# Side-chain changes in a minibinder against a TIGR02646 family protein

The starting design is a 64-residue minibinder that lays its third and fourth helices against a largely helical patch of a bacterial TIGR02646 family protein. Every structure and effect described here is predicted, and none rests on a binding measurement.

Target sequence: MPFETAKSFKKYQTKNWGEIPETIKAPLRQQLYDEQRGVCCYCCKSLGNGNTTIEHLKSRNEYPHKCFDYDNLLLSCRTAKQCDNAKGSQELLLTPLMDECEEEIKLNLAGELESDSKRGSEAIQMLNLNSRKACRHRKDLFTMMSEVFGYDLPYKPPIEIANEYALEILLTCLPDEGQRSELQYIVKKLTK

Starting binder sequence: MSRLERRLLEAGDREAAARVIAEELDEQGTLPPEAAAAAVYRIGEQGDEDLARFVSDEVVRYLR

A model of the two together, with the target as the first chain:
């Protein structure tokens, strides 16, 4: 846990979450943003300059003793009916902190997330990660890549090793870490 | 197909590709990143991974 944020947060452990001043929450959001490389903890879309919420992975209502545990805090987008706004106080069995997320969650060419595991399927459903808008966004990203690189979807997978080198040029031009991270995530999911 | 992309595809080796990059920078003042990326991708599709990596590294160095 980063020294400055942990130190500042400890002063407020005996208070309600709502009483924590913005002077503490804002640096906390920035630290979580940096740790997550600028993307939402659930959908992995670039957070950009959009509204975010400090997500309690174990809910405040069900786990009040974890309210101020840094290891229980993530940064989520505020997209309506998705991610934090869909999850509410429900509990995930496959959480963003688990390495198994990478292996259990797959992406298809329609822009849909899939999982062979029950907990992965429940996470996708609970977080509403396959809304029409979310799937369209992911599909638009890899469709734009296929236009740049001349892919003939569905005939070619989006990425070979040469695409790694070509992708690096495009990533170098993106202005913001979240945009770079989002593109890398999409590429990684499509190559596996 | 842009001029840069065509010239990079025609280069065939590291020394020729480096000359294309240098000439394009001298003549145009910039390297269009989408054209460079498309060229690198196509070089790799032709099987020349070492050249694809070299061109990518040179373009990235300039863009940073």
């Amino acid at each position: 846990m980063p020294f400055e944020t942990a130190k500042s947060f400890k002063k407020y452990q005996t208070k309600n979450w709502g009483e924590i001043p913005e002077t503490i929450k804002a640096p906390l959001r920035q630290q979580l943003y940096d740790e997550q490389r600028g993307v939402c903890c659930y959908c992995c879309k670039s957070l950009g300059n959009g509204n975010t919420t400090i997500e309690h992975l174990k809910s405040r209502n069900e786990y009040p003793h974890k309210c101020f545990d840094y290891d229980n805090l993530l940064l989520s987008c505020r997209t309506a009916k998705q991610c934090d706004n869909a999850k509410g106080s429900q509990e995930l069995l496959l959480t963003p902190l688990m390495d198994e997320c990478e292996e259990e969650i797959k992406l298809n060419l329609a822009g849909e997330l899939e999982s062979d595991s029950k907990r992965g399927s429940e996470a996708i459903q609970m977080l509403n990660l396959n809304s029409r808008k979310a799937c369209r966004h992911r599909k638009d990203l890899f469709t734009m890549m296929s236009e740049v690189f001349g892919y003939d979807l569905p005939y070619k997978p989006p990425i070979e090793i040469a695409n790694e080198y070509a992708l690096e040029i495009l990533l170098t031009c993106l202005p913001d870490e979240g945009q770079r991270s989002e593109l890398q995530y999409i590429v990684k999911k499509l190559t596996k | 197909m842009s001029r840069l992309e065509r010239r990079l595809l025609e280069a065939g080796d590291r020394e020729a590709a480096a000359r294309v990059i240098a000439e394009e920078l001298d003549e145009q003042g910039t390297l269009p990143p989408e054209a460079a990326a498309a060229a690198v991708y196509r070089i790799g599709e032709q099987g020349d991974e070492d050249l694809a990596r070299f061109v990518s590294d040179e373009v990235v160095r300039y863009l940073r």

On binder helix 3, P33 meets target C173, A37 rests on A166, I169 and L170, V40 on Y165, A166 and I169, and Y41 on F149 and N163. On helix 4, binder E49, R53 and S56 gather around target Y165, while V59 and V60 cover I169. The binder's last residue, R64, forms a salt bridge with target E168.

Throughout, positions up to 64 belong to the binder and those above 140 to the target. Each mutant is built from, and compared with, the working design, meaning the best one so far.

## A to V at position 52

The bottom line on A to V at position 52 is poorer predicted binding. A52, on helix 4, only grazes target Y165, and with valine no reliable pose emerges. A branched side chain may be awkward here, but there are no new contacts to confirm that.

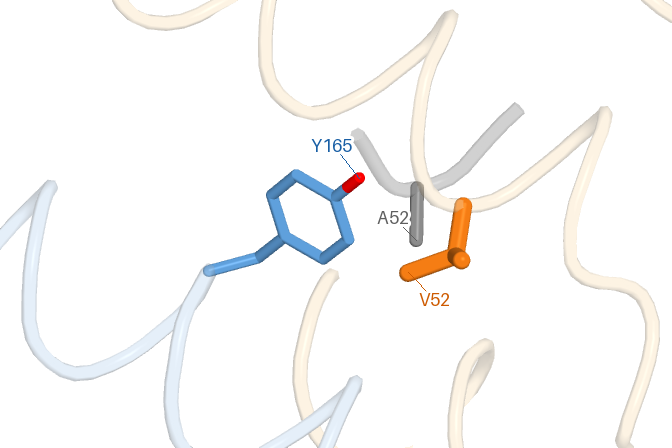
A to V at position 52 beside target Y165, with the old side chain gray, the new one orange and target residues blue. Dashes in these pictures mark polar contacts in a single prediction; only those that persist from model to model count as bonds in the text.

## E to L at position 49, R to S at position 53

The mutant with E to L at position 49 and R to S at position 53, modelled with the target, seems a weaker binder. In the working design, E49 lies against target I161 and hydrogen-bonds to Y165, while R53 leans on that same tyrosine. Leucine cannot make the bond and serine has little reach, but the mutant's placement is uncertain and neither change can be singled out.

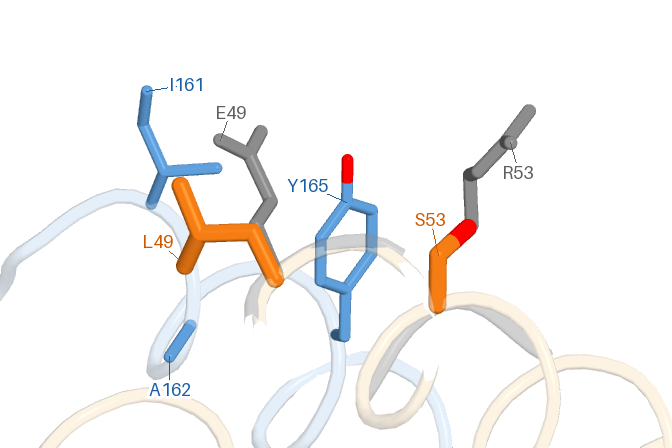
E to L at position 49 and R to S at position 53, laid onto the earlier pose, with target I161, A162 and Y165.

## P to E at position 33, V to A at position 40

Should P to E at position 33 and V to A at position 40 be adopted, the target is expected to be held far more weakly. P33 covers target C173, and V40 sits among Y165, A166 and I169. No convincing complex forms. Adding charge at one nonpolar contact while shrinking another could plausibly undermine helix 3's grip.

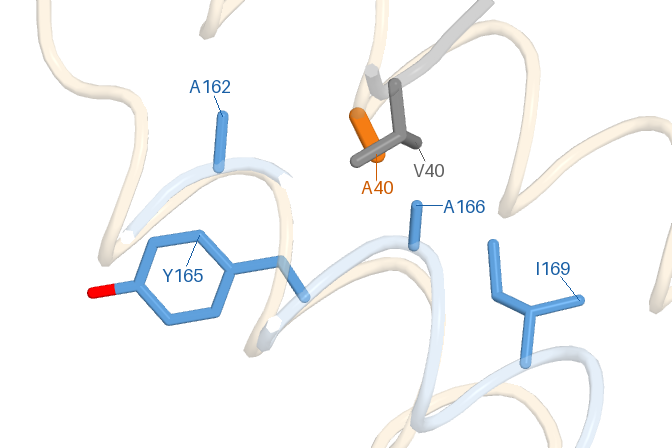
V to A at position 40, laid onto the earlier pose, with target A162, Y165, A166 and I169.

## E to Y at position 34, V to E at position 60

For E to Y at position 34 with V to E at position 60, the prediction is much poorer binding. E34 only brushes target V148 and L170, whereas V60 rests on E168 and I169. The mutant has no dependable pose. Glutamate at 60 might be repelled by E168, though the bulky tyrosine could also contribute.

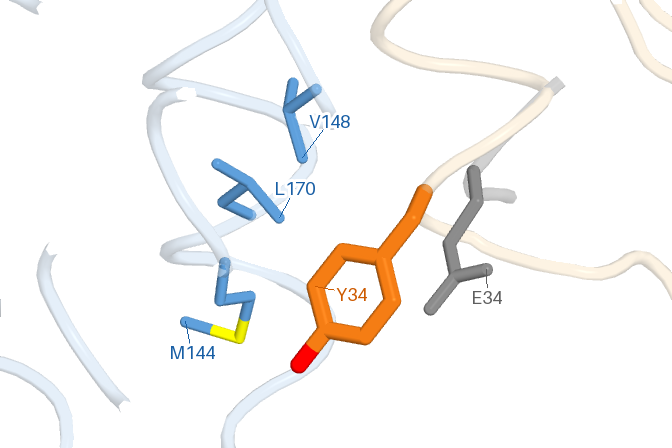
E to Y at position 34, with target M144, V148 and L170.

## A to Y at position 37, Y to F at position 41

Modelled with the target, the mutant carrying A to Y at position 37 and Y to F at position 41 appears to bind more weakly. It does not settle into a clear pose. Phenylalanine keeps the ring that meets target F149 and N163, but tyrosine at 37 adds considerable bulk against A166, I169 and L170. Crowding is a reasonable guess, although the changes are not tested apart.

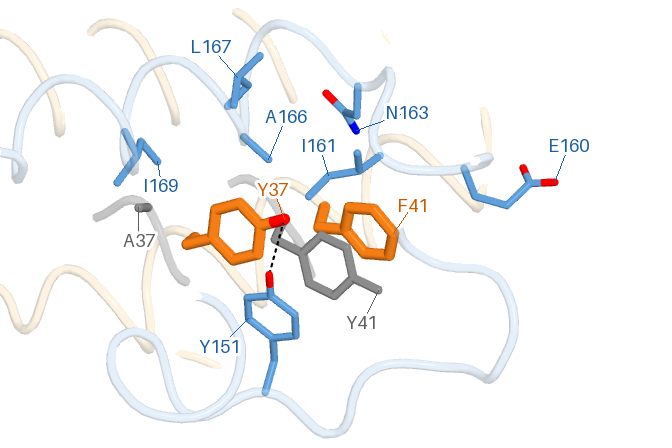
A to Y at position 37 and Y to F at position 41, with target residues including N163, A166 and I169.

## V to I at position 60, L to A at position 63

With V to I at position 60 and L to A at position 63, the target is predicted to be held more tightly. I60 keeps valine's contacts with target E168 and I169 and extends to T172 and C173. L63 only skims this area, whereas A63 settles against C173.

Elsewhere, binder P33 gains target L174 and binder A36 gains I169, while the R64 salt bridge to E168 disappears. Closer nonpolar packing seems to outweigh that loss. Both changes enter the working design and share the credit.

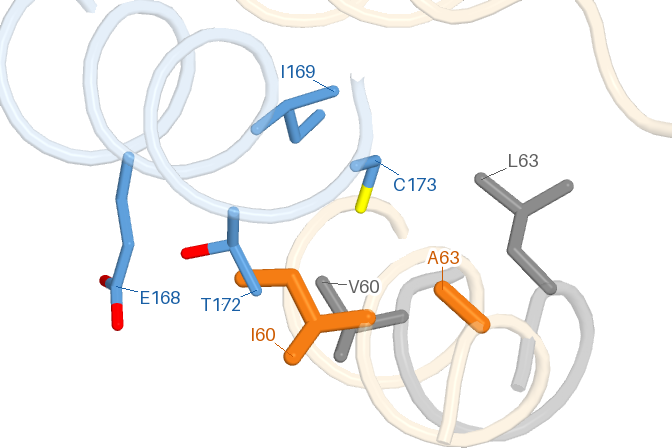
V to I at position 60 and L to A at position 63, with target E168, I169, T172 and C173.

## A to P at position 37, V to A at position 59

The computed verdict on A to P at position 37 with V to A at position 59 is much poorer binding. Both original residues touch target I169, and the mutant cannot be placed reliably. Proline lacks the backbone NH that a helix uses for hydrogen bonding, and alanine offers I169 less surface than valine. Either could be responsible.

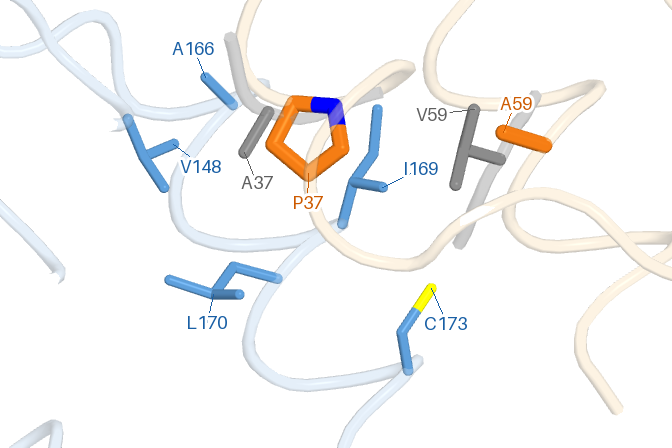
A to P at position 37 and V to A at position 59, with target residues including A166, I169 and L170.

## A to I at position 37

The mutant with A to I at position 37 looks a far weaker binder in the model. Alanine's methyl group fits against target A166, I169 and L170, while isoleucine yields no credible pose. Isoleucine is nonpolar like those neighbours, so the likely problem is its size and shape.

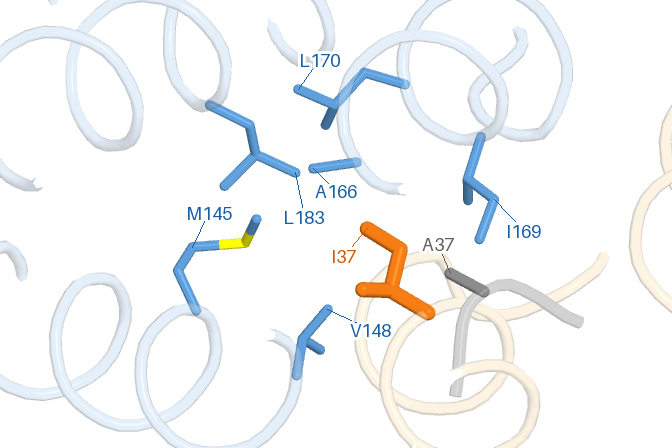
A to I at position 37, with target residues including V148, A166, I169 and L170.

## Y to A at position 41

Adopting Y to A at position 41 is expected to tighten the hold on the target. In the working design, Y41 lies against target F149 and N163 and hydrogen-bonds to the F149 backbone. Alanine gives this up, making only glancing contact with V148, F149, N163 and A166. The contacts do not explain the gain, though the ring may fit with some strain. A41 is carried forward.

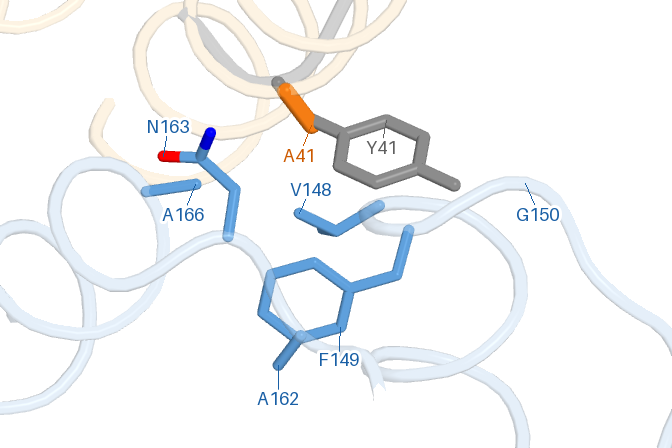
Y to A at position 41, with target residues including V148, F149, N163 and A166.

## A to E at position 37

The bottom line on A to E at position 37 is much poorer predicted binding. No trustworthy pose replaces alanine's fit against target A166, I169 and L170. Glutamate is larger, and burying its charge would probably be costly, consistent with a tight nonpolar site.

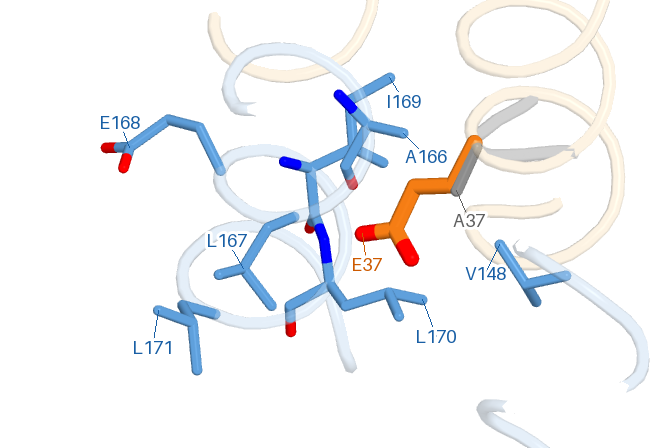
A to E at position 37, laid onto the earlier pose, with target residues including A166, I169 and L170.

## A to L at position 41

In the modelled complex, A to L at position 41 seems to give a weaker binder. Leucine presses on target F149 and N163, which alanine only grazes. Like tyrosine, it makes fuller contact yet fares worse than alanine, suggesting that hydrophobic bulk alone does not suit this spot.

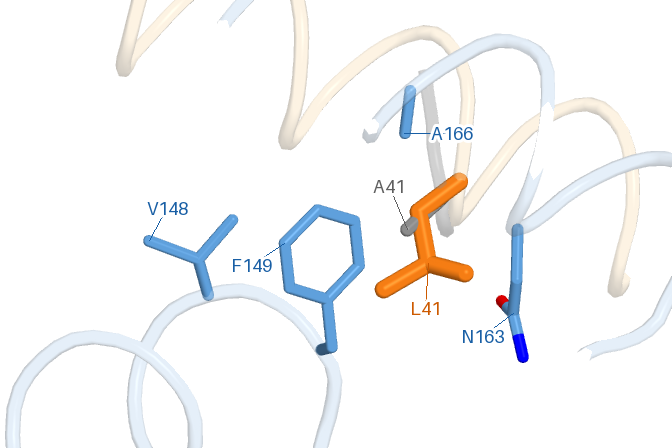
A to L at position 41, with target V148, F149, N163 and A166.

## A to I at position 37, R to I at position 42

Should A to I at position 37 and R to I at position 42 be adopted, the predicted hold becomes far weaker. Binder R42 hydrogen-bonds to the backbone of target E147 and V148, which isoleucine's side chain cannot do. The pose is again unresolved. Isoleucine at 37 is already very damaging alone in the predictions, so little can be inferred about position 42.

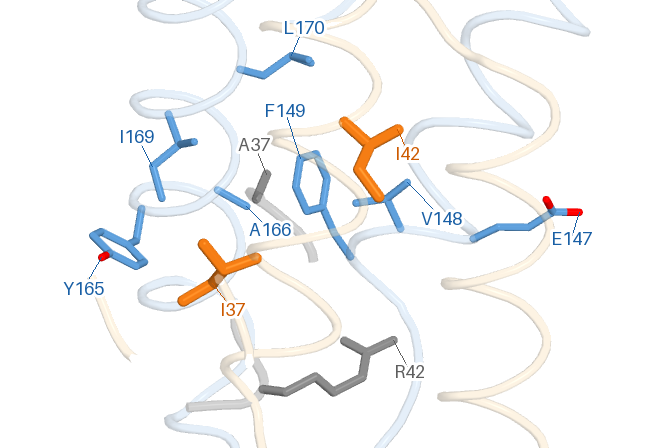
A to I at position 37 and R to I at position 42, with target residues including E147, V148, A166 and I169.

## E to M at position 34

For E to M at position 34, predicted binding is essentially unaffected. E34 now rests on target M144, and methionine reaches V148 as well. The nonpolar match looks sensible, but the added contact brings no clear benefit, and the working design keeps E34.

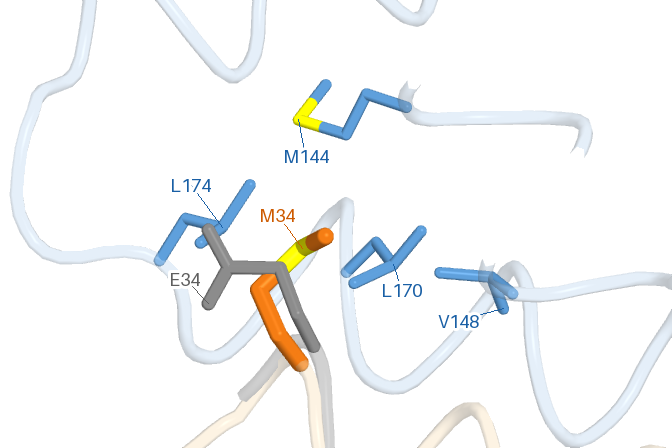
E to M at position 34, with target M144, V148, L170 and L174.

## E to L at position 49

The mutant with E to L at position 49, modelled with the target, seems no different as a binder. Leucine trades glutamate's contact with target Y165 for one with A162, and binder I60 loses touch with C173. The change is not kept. Its neutrality casts suspicion on R to S at position 53 in the earlier pair, although the surrounding design has changed since.

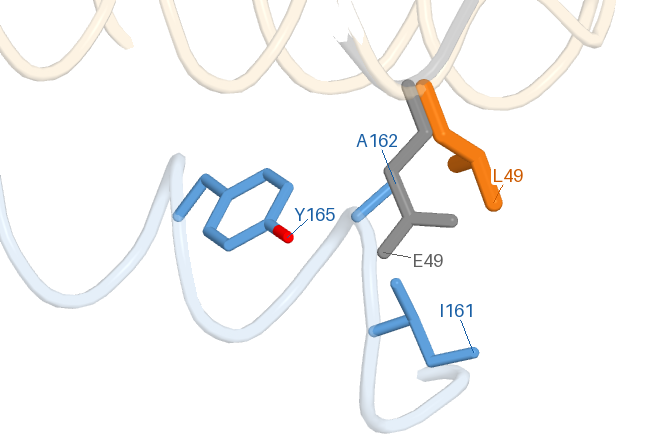
E to L at position 49, with target I161, A162 and Y165.

## E to L at position 34, A to Q at position 41

With E to L at position 34 and A to Q at position 41, the target is expected to be held far more tightly. L34 covers target M144 and V148. Q41 lies along F149, A162 and N163 and hydrogen-bonds to the backbone of I161 and N163. Meanwhile, binder A37 loses contact with A166 and L170, and I60 with I169.

Methionine at 34 makes the same contacts as leucine without benefit, which hints that glutamine's hydrogen bonds matter most. Neither change is tested alone, however, and both join the working design.

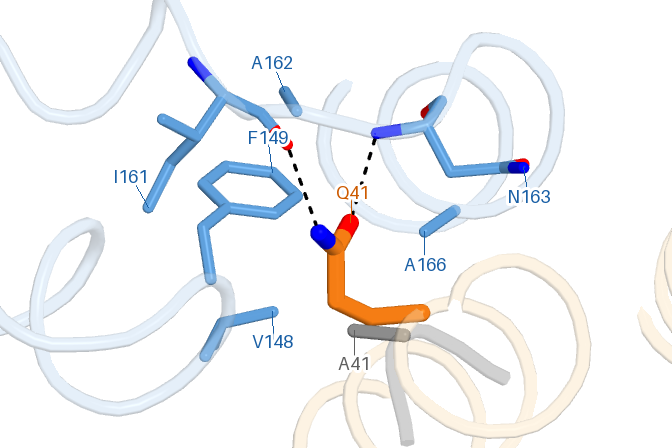
A to Q at position 41, with target residues including F149, I161, A162 and N163.

## L to H at position 34, Q to M at position 41

The computed result of L to H at position 34 with Q to M at position 41 is much poorer binding. Histidine still meets target M144 and V148, and methionine still meets F149, A162 and N163, but the backbone hydrogen bonds vanish. Binder A37 regains A166 and L170, and I60 gains T172, evidently without making up the difference. The lost bonds are a plausible cause, though the more polar histidine may share the blame.

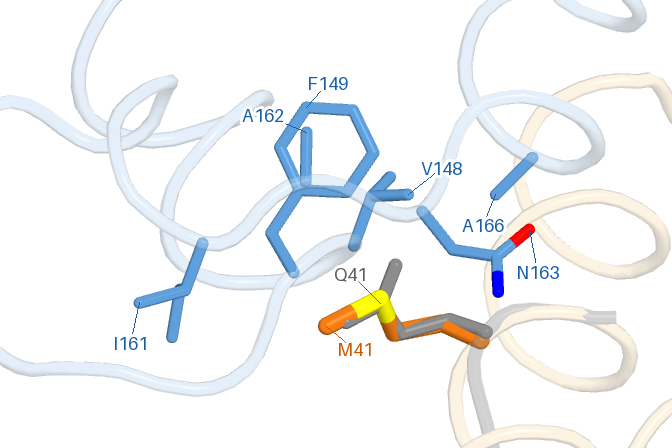
Q to M at position 41, with target residues including F149, I161, A162 and N163.

## The final design

The best design overall carries E to L at position 34, Y to Q at position 41, V to I at position 60 and L to A at position 63. It is predicted to bind far better than the start, with a confidently modelled interface.

Final binder sequence: MSRLERRLLEAGDREAAARVIAEELDEQGTLPPLAAAAAVQRIGEQGDEDLARFVSDEVIRYAR

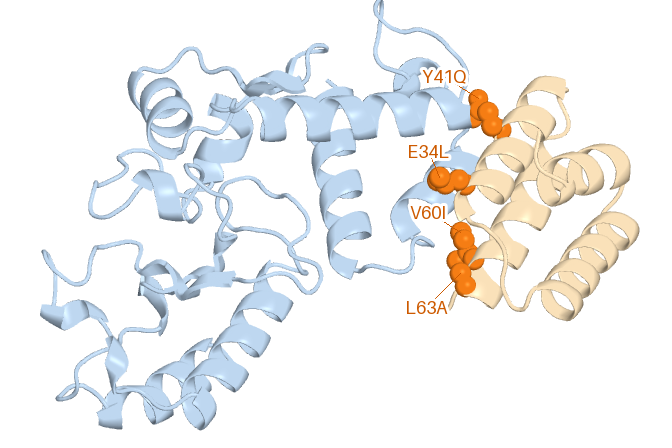
The whole final complex, with the target pale blue, the binder pale orange and side chains that differ from the start as orange spheres.

## What this target wants from a binder

The predictions favor closely fitted nonpolar side chains along the target helix bearing Y165 and I169. Binder A37, V40 and V59 meet I169, while R53 and S56 lie against Y165, the serine also hydrogen-bonding to its backbone. Near target C173, the favored combination is I60 with A63, alongside P33.

At binder position 41, the models favor glutamine, whose amide can reach the backbone of target I161 and N163, paired with leucine at 34 over M144 and V148. Position 49 appears more tolerant, and the salt bridge from R64 seems dispensable.

The clearest thing to avoid, by these predictions, is a larger or charged residue at 37. Purely hydrophobic bulk at 41 and valine at 52 are also disfavored. Shrinking 40, 53 or 59, or placing glutamate at 33 or 60, deserves caution too, although that evidence comes only from paired changes.